A phenylalanine near the end of the chain stands out on this target, a cytoplasmic protein from Enterococcaceae. It sits beside a tryptophan in the last helix, facing the loops of a nanobody binder.

Target sequence: MEKIYADAHKYSIYNKELLKNSGLCGCFYCGAIFNYERIQSWIDGEPDQTALCPSCGIDSVIPQGSQYTLSDEFLRKMNEVWFLN

Starting nanobody: EVQLVESGGGLVQAGGSLRLSCAASGFTSTINREYWYRQAPGKQRVVVARITRLGFTVYSNSVKGRFTISRDNAKNTVYLQMNSLKPEDTAVYYCARADSVNGIPEIHWGQGTQVTVSS

Modelled complex:
């Protein structure tokens, strides 16, 4: 597994503050790209809450990262790595 | 066709334990993520626990330390061990599975099982 996809996955948990600071969010299950304000549901947790995608409800939401760009291609690659066929 | 069937619910005294099972039937591709949700009367359905294909788990604060999600791949079954039950755990519990079939997301839901915790 390439490091970038493992690192990006780490941002999909306990990520409320990270997503808020990013503004732009993407879901690597359904491929939706949306603003932080669209997120309506969360898994409560420590040290932080975990976002549920506003389109599909899955906890696969990541922020825009410095080492990757949230794009359809990047989210599709993440889907392949983390949601095998 | 994939079907998810929950079992193991029932009536239990506060402080007691139950183990829920979610058995998948029918053949599908690799099981990627499995969830337990619950819906208490008059409330929205919420995630209780989630397990990934690689075994990584997340729990809501309300159940962390008391509930354990696990999976038996040989039986194609996911479990929720519920210990130290409280009346506020009373809900219909649903299992759900997030599958990707030919790159297309498909979410499957069970019909639910009632858990009632009396004081």
């Amino acid at each position: 597994m390439e490091k970038i996809y493992a690192d990006a996955h780490k941002y999909s948990i306990y990520n409320k503050e990270l997503l808020k600071n990013s503004g732009l969010c993407g879901c690597f299950y359904c491929g939706a790209i949306f603003n932080y304000e669209r997120i309506q549901s969360w898994i409560d947790g420590e040290p932080d809450q975990t976002a549920l995608c506003p389109s599909c409800g899955i906890d696969s939401v990541i922020p825009q990262g410095s080492q990757y760009t949230l794009s359809d291609e990047f989210l599709r690659k993440m889907n392949e790595v983390w949601f095998l066929n | 066709e994939v079907q998810l069937v929950e079992s193991g619910g029932g009536l239990v005294q506060a402080g007691g334990s139950l183990r829920l099972s979610c058995a998948a039937s029918g053949f599908t591709s690799t099981i990627n993520r499995e969830y337990w949700y619950r819906q208490a009367p008059g409330k929205q359905r919420v995630v209780v626990a989630r397990i990934t294909r690689l075994g990584f788990t997340v729990y809501s604060n309300s159940v962390k330390g008391r509930f354990t999600i696990s999976r038996d791949n040989a039986k194609n079954t996911v479990y929720l061990q519920m210990n130290s039950l409280k009346p506020e755990d009373t809900a219909v519990y649903y299992c759900a599975r997030a599958d990707s079939v030919n790159g297309i997301p498909e979410i499957h839901w069970g019909q639910g099982t009632q858990v009632t915790v009396s004081s």

Numbering runs sequentially along each chain, without an antibody scheme. At the start, the binder's CDR1 loop meets target F83 and D59, CDR2 reaches target W82 and D59, and CDR3 lies against target Y29 and I58. All structures and changes in binding here are computed, and none has been checked by experiment.

Each variant makes substitutions in the binder and is compared with the current lead, initially the starting nanobody. Substitutions carry forward only when a variant takes over the lead.

What does N32->V/Y35->W/G103->H do?

Prediction: Modelled binding is greatly reduced. In the current lead, binder N32 hydrogen-bonds to the backbone of target L84, and binder Y35 to target D59, while G103 has no steady partner. The variant cannot be placed reliably, and no single substitution can be blamed.

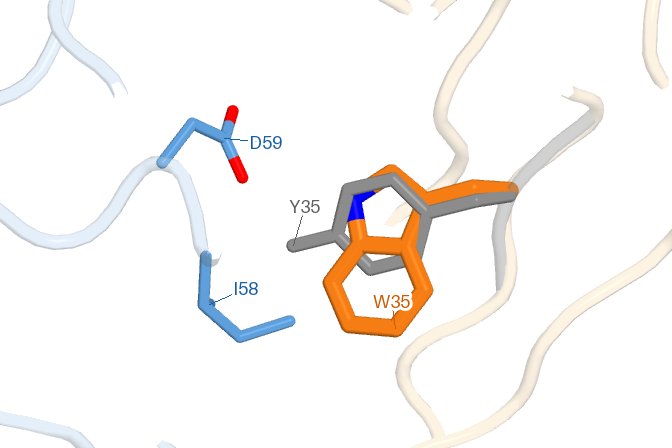
Y35->W laid onto the earlier pose near target I58 and D59, with the old side chain gray, the new one orange and target residues blue. These views use one predicted model apiece and draw its polar contacts as dashes; the text goes by what most predictions agree on, which may be fewer bonds.

How about V101->Y in CDR3?

Prediction: Expected binding is essentially unchanged. The valine only grazes target N85, and the tyrosine finds no lasting contact, so the added ring appears to go unused.

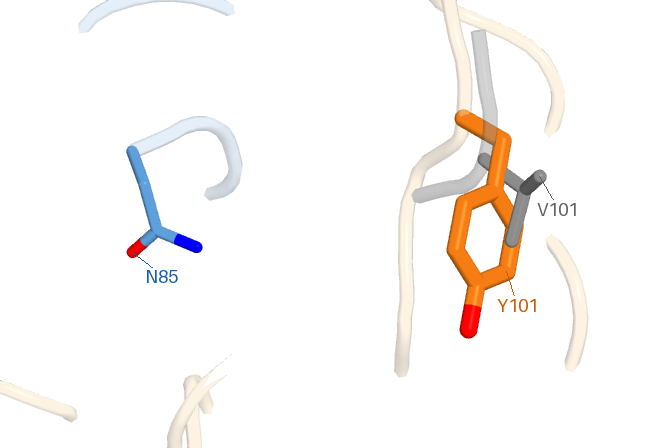
V101->Y beside target N85.

What happens with A98->P/N102->K?

Prediction: Computed binding stays about level. Proline rests against target Y29 and I58 as alanine does, and position 102 remains without a steady partner. Elsewhere, CDR3 gains contacts with target C30 and C56 while CDR2 loses contacts with target V81 and W82, perhaps an even trade.

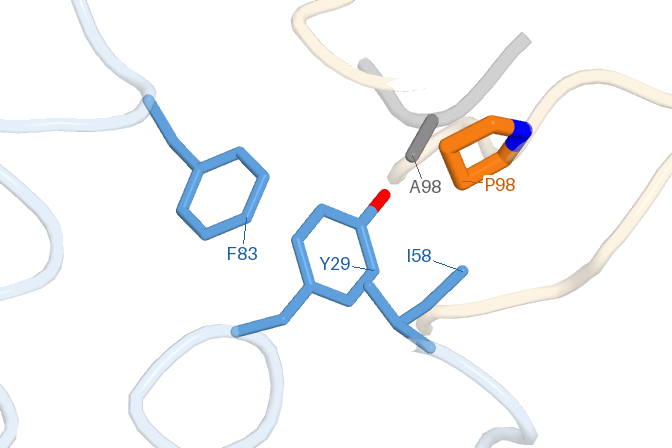
A98->P with target Y29, I58 and F83.

How does R53->L/G103->S fare?

Prediction: This is expected to be a much weaker binder, and its position is uncertain. Binder R53 in CDR2 hydrogen-bonds to the backbone of target V81, which a leucine side chain cannot do. That is a plausible cause, though replacing the flexible glycine may also matter.

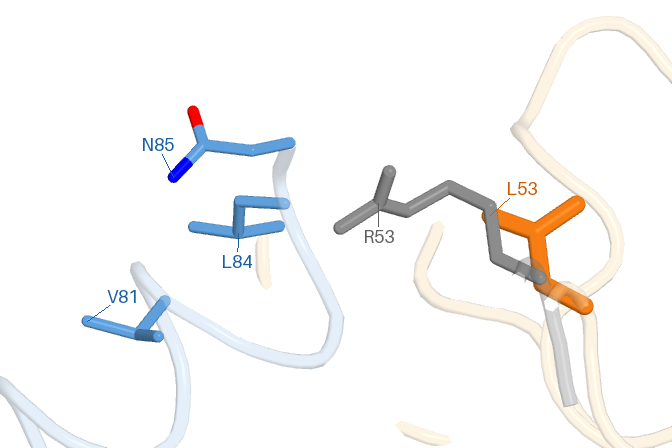
R53->L near target V81, L84 and N85.

What follows from N32->V/R50->K/V58->F?

Prediction: Modelled binding drops sharply, with no dependable structure. The original residues touch separate target patches: asparagine at F83, arginine in a salt bridge with D59, and valine against I13 and I43. Disturbing any of these could be responsible.

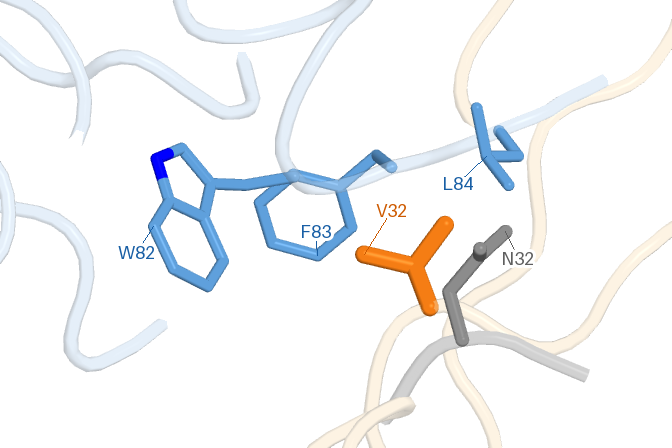
N32->V laid onto the earlier pose near target W82, F83 and L84.

And Y35->V alone?

Prediction: The substitution is predicted to weaken binding greatly. The CDR1 tyrosine lies against target I58 and D59 and hydrogen-bonds to the latter. Valine has neither the reach nor the hydroxyl, which likely explains why no convincing complex emerges.

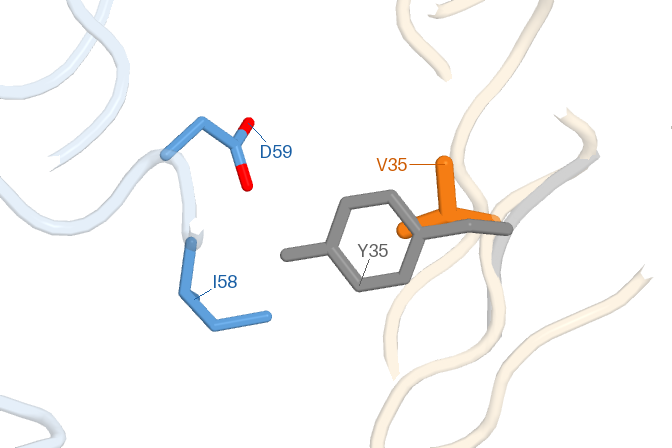
Y35->V laid onto the earlier pose beside target I58 and D59.

Where does R33->Y/E106->M land?

Prediction: Computed binding is improved, and this becomes the current lead. In CDR1, tyrosine keeps arginine's hydrogen bond to target H9 and its contact with target F83, but gives up the salt bridge to target D59. Binder residue 106 still bonds to target Y29 through its backbone. These contacts do not readily explain the gain.

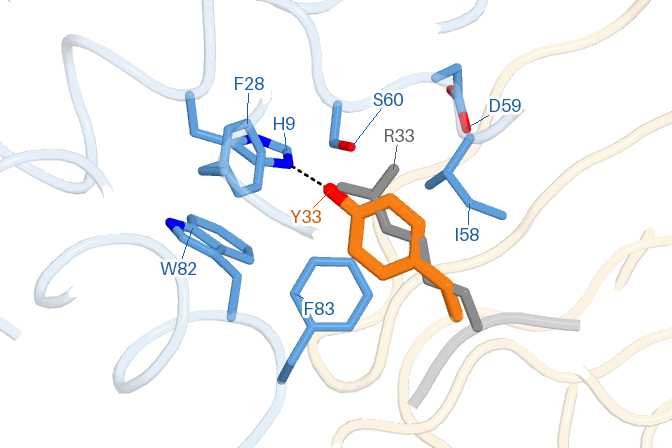
R33->Y among target residues including H9, D59, W82 and F83.

What about E34->M/M106->E/I107->F?

Prediction: The combination is predicted to strengthen binding and takes over the lead. In CDR3, F107 stays against target I58 and adds a backbone hydrogen bond to target Y29. The restored E106 keeps its backbone bond, and position 34 has no steady contact before or after. An aromatic ring may suit this hydrophobic patch, but its effect is not isolated.

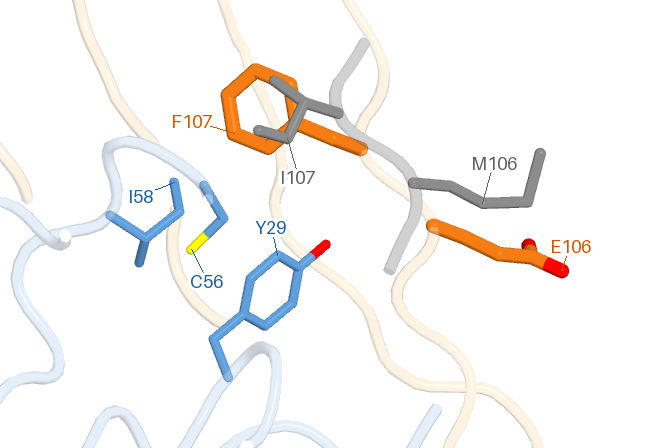
I107->F and M106->E with target Y29, C56 and I58.

What does A98->V do?

Prediction: Expected binding is much reduced. The CDR3 alanine now touches target Y29 and F83, whereas valine touches Y29 and I58, and binder S29 loses its hold on target N85. Since proline was tolerated in an earlier background, valine's branched shape may matter more than size alone.

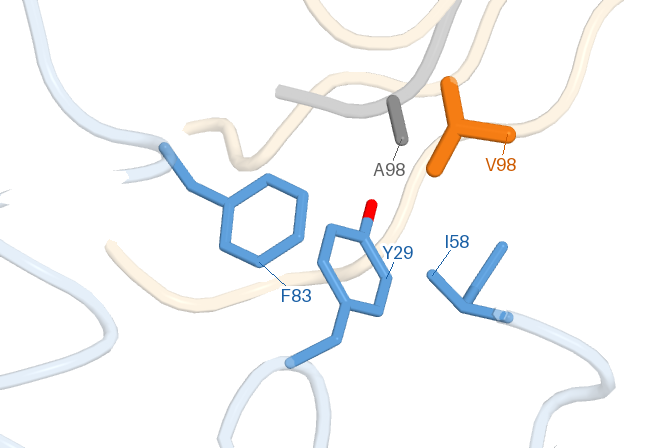
A98->V among target Y29, I58 and F83.

How does Y33->Q compare?

Prediction: This variant is expected to be a stronger binder and becomes the current lead. Glutamine stays against target F83 but drops tyrosine's contacts with target H9 and W82. Meanwhile, binder R53 settles against target W82 and F83 and bonds to the W82 backbone. The slimmer glutamine may give that arginine room.

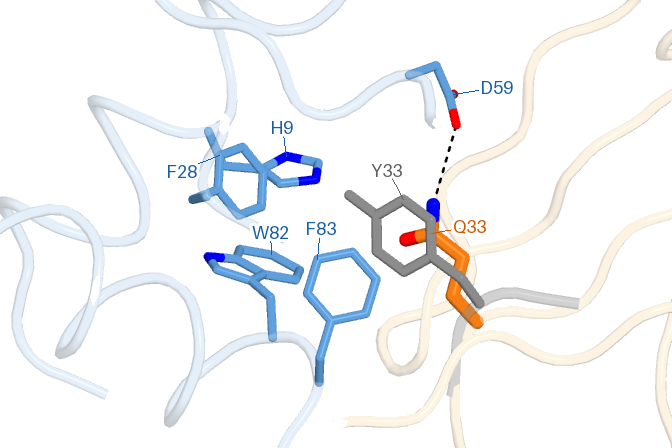
Y33->Q with target residues including H9, W82 and F83.

What comes of N32->M/Y35->F/S100->Q?

Prediction: Modelled binding falls steeply, and no pose is trustworthy. Binder N32 and S100 both hydrogen-bond to the backbone of target F83, where longer side chains may not fit. Phenylalanine also removes the hydroxyl that Y35 offers target D59, so several causes are possible.

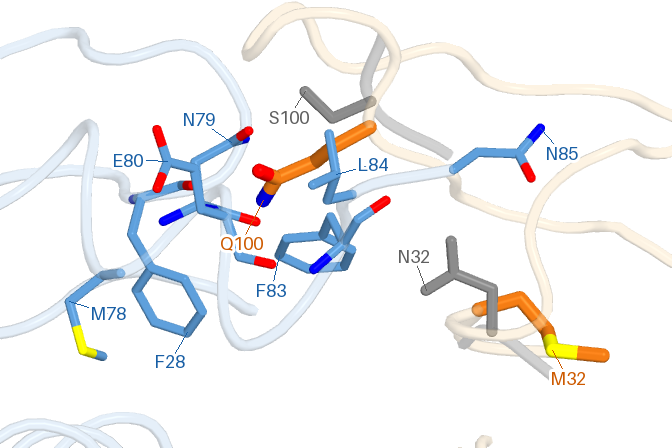
S100->Q and N32->M laid onto the earlier pose near target N79, F83 and N85.

And R53->F/D99->T/P105->L?

Prediction: A far weaker binder is expected, with no clear placement. Phenylalanine cannot reproduce arginine's hydrogen bonds to the backbone of target V81, W82 and L84. Binder D99 and P105 both contact target Y29, so their replacement may contribute.

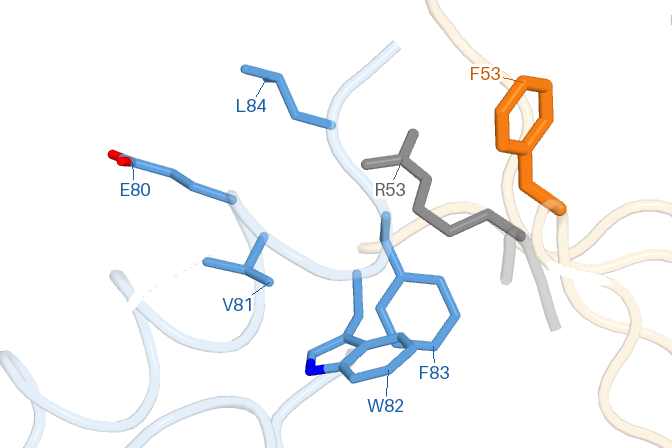
R53->F laid onto the earlier pose along target E80 to L84.

What is the effect of R50->K/E106->Y?

Prediction: The pair is predicted to weaken binding substantially. Yet lysine retains the salt bridge to target D59, and tyrosine the backbone bond to target Y29. The losses come elsewhere, in hydrogen bonds to target W82, F83 and N85, suggesting that even a charge-preserving swap in CDR2, or its companion, can shift the wider fit.

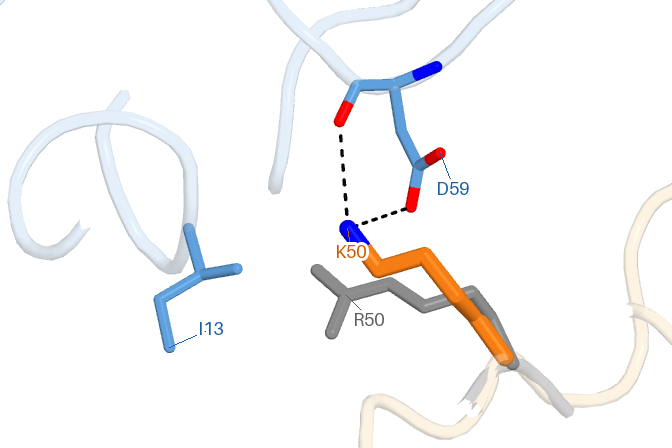
R50->K beside target I13 and D59.

How does R53->S/G103->D turn out?

Prediction: Computed binding is greatly reduced, leaving the complex unresolved. Serine is probably too short to replace arginine along the target's last helix. Binder G103 only skims target N79, but aspartate there could also alter the loop.

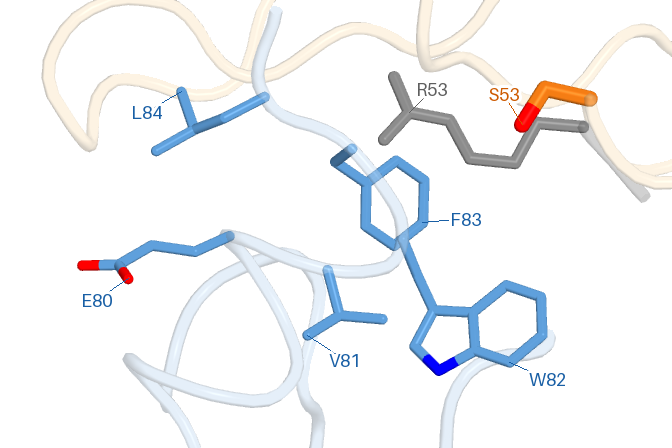
R53->S along target E80 to L84.

What about T52->M/A98->M/N102->F?

Prediction: Expected binding is far weaker, and no reliable arrangement appears. Binder T52 and N102 only brush the target, while A98 sits against target Y29 and F83. All three side chains grow, so crowding is a reasonable guess.

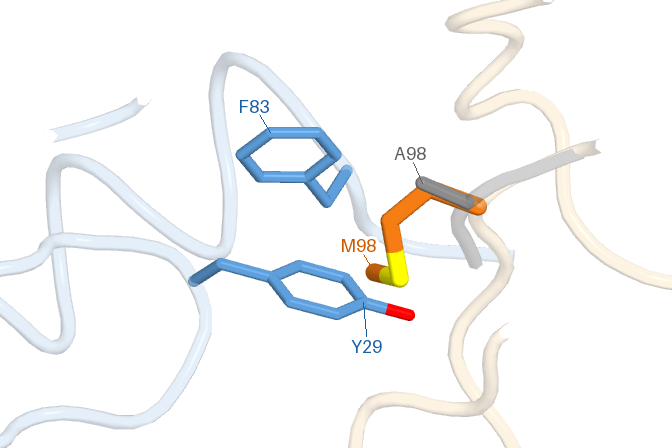
A98->M laid onto the earlier pose near target Y29 and F83.

Where does N32->L/R53->V/P105->I rank?

Prediction: It falls far below the current lead in modelled binding, without a credible pose. Leucine and valine cannot supply the side-chain hydrogen bonds that binder N32 and R53 offer the target backbone. Losing the proline beside target Y29 and C30 may also loosen CDR3.

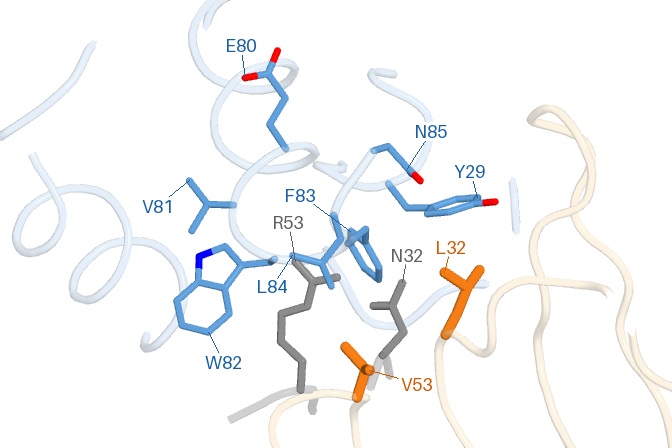
R53->V and N32->L with target residues including V81, W82, F83 and L84.

What happens with Y35->H/F56->L/A98->F?

Prediction: These substitutions are predicted to weaken binding severely, and the docking is uncertain. Histidine may fall short of target D59, leucine replaces a ring resting on target W82, and phenylalanine may crowd target Y29 and F83. Their effects cannot be separated.

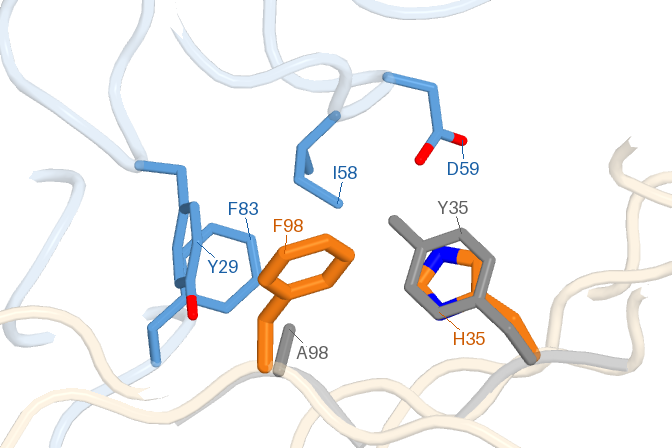
A98->F and Y35->H laid onto the earlier pose near target Y29, I58, D59 and F83.

How does R50->Y/F56->V fare?

Prediction: Computed binding is sharply reduced. Tyrosine lies against target I43 and D59 but cannot form arginine's salt bridge. Valine loses phenylalanine's contact with target W82 and merely grazes target I13. Both CDR2 losses plausibly count.

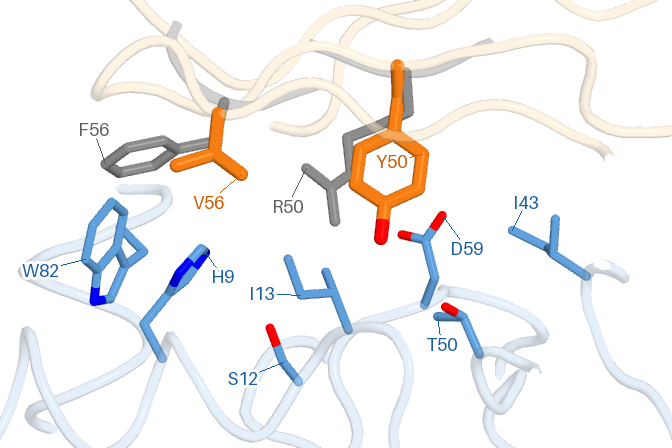
R50->Y and F56->V with target residues including I13, I43, D59 and W82.

What does F27->V/Y59->R/S100->G do?

Prediction: The result is expected to be a much weaker binder. Binder positions 27 and 59 have little contact before or after. Glycine, however, loses serine's hydrogen bonds to target N79, F83 and N85, making it the likeliest cause, though unproven. Its flexibility may unsettle even bonds made through the backbone.

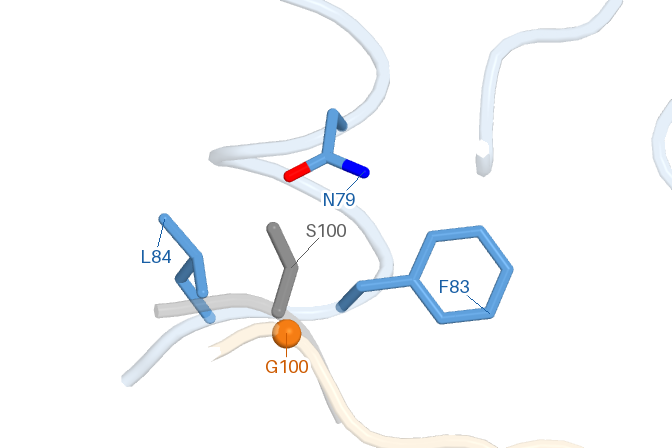
S100->G beside target N79, F83 and L84.

The best design overall is the lead produced by Y33->Q. Relative to the start it carries R33->Q/E34->M/I107->F, its predicted binding is greatly improved, and its interface is modelled with confidence.

Final nanobody: EVQLVESGGGLVQAGGSLRLSCAASGFTSTINQMYWYRQAPGKQRVVVARITRLGFTVYSNSVKGRFTISRDNAKNTVYLQMNSLKPEDTAVYYCARADSVNGIPEFHWGQGTQVTVSS

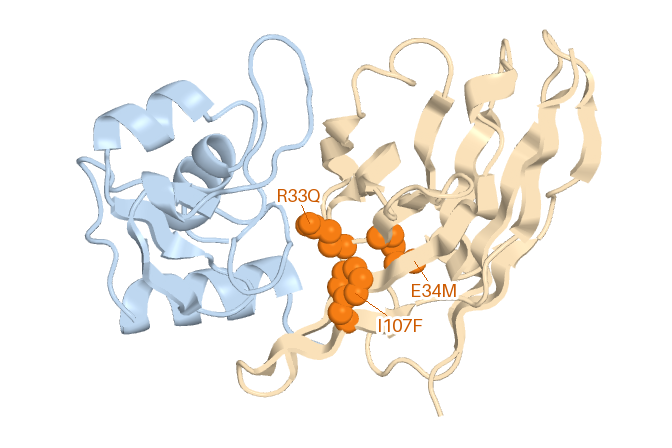
The final complex, with the target pale blue, the binder pale orange and side chains that differ from the start as orange spheres.

The predictions favor a binder that covers target W82 and F83 while hydrogen-bonding to the backbone around them. Binder N32, R53 and S100 do both, and L54 and F56 add hydrophobic contact. At binder position 33, glutamine is favored over tyrosine, apparently because it lets R53 fit more closely.

At target D59, the predictions favor binder R50 for its salt bridge and Y35 for its ring and hydroxyl. Around target Y29 and I58, they favor a compact alanine at binder position 98 and a hydrophobic side chain at 107, where phenylalanine does well in company with M34.

The clearest things to avoid are valine at binder positions 35 and 98, each tested alone. Every variant replacing binder N32, R50, R53 or S100 is also predicted to bind far more weakly, though always alongside other substitutions. Greasier side chains appear to be a poor trade for these well-placed polar contacts.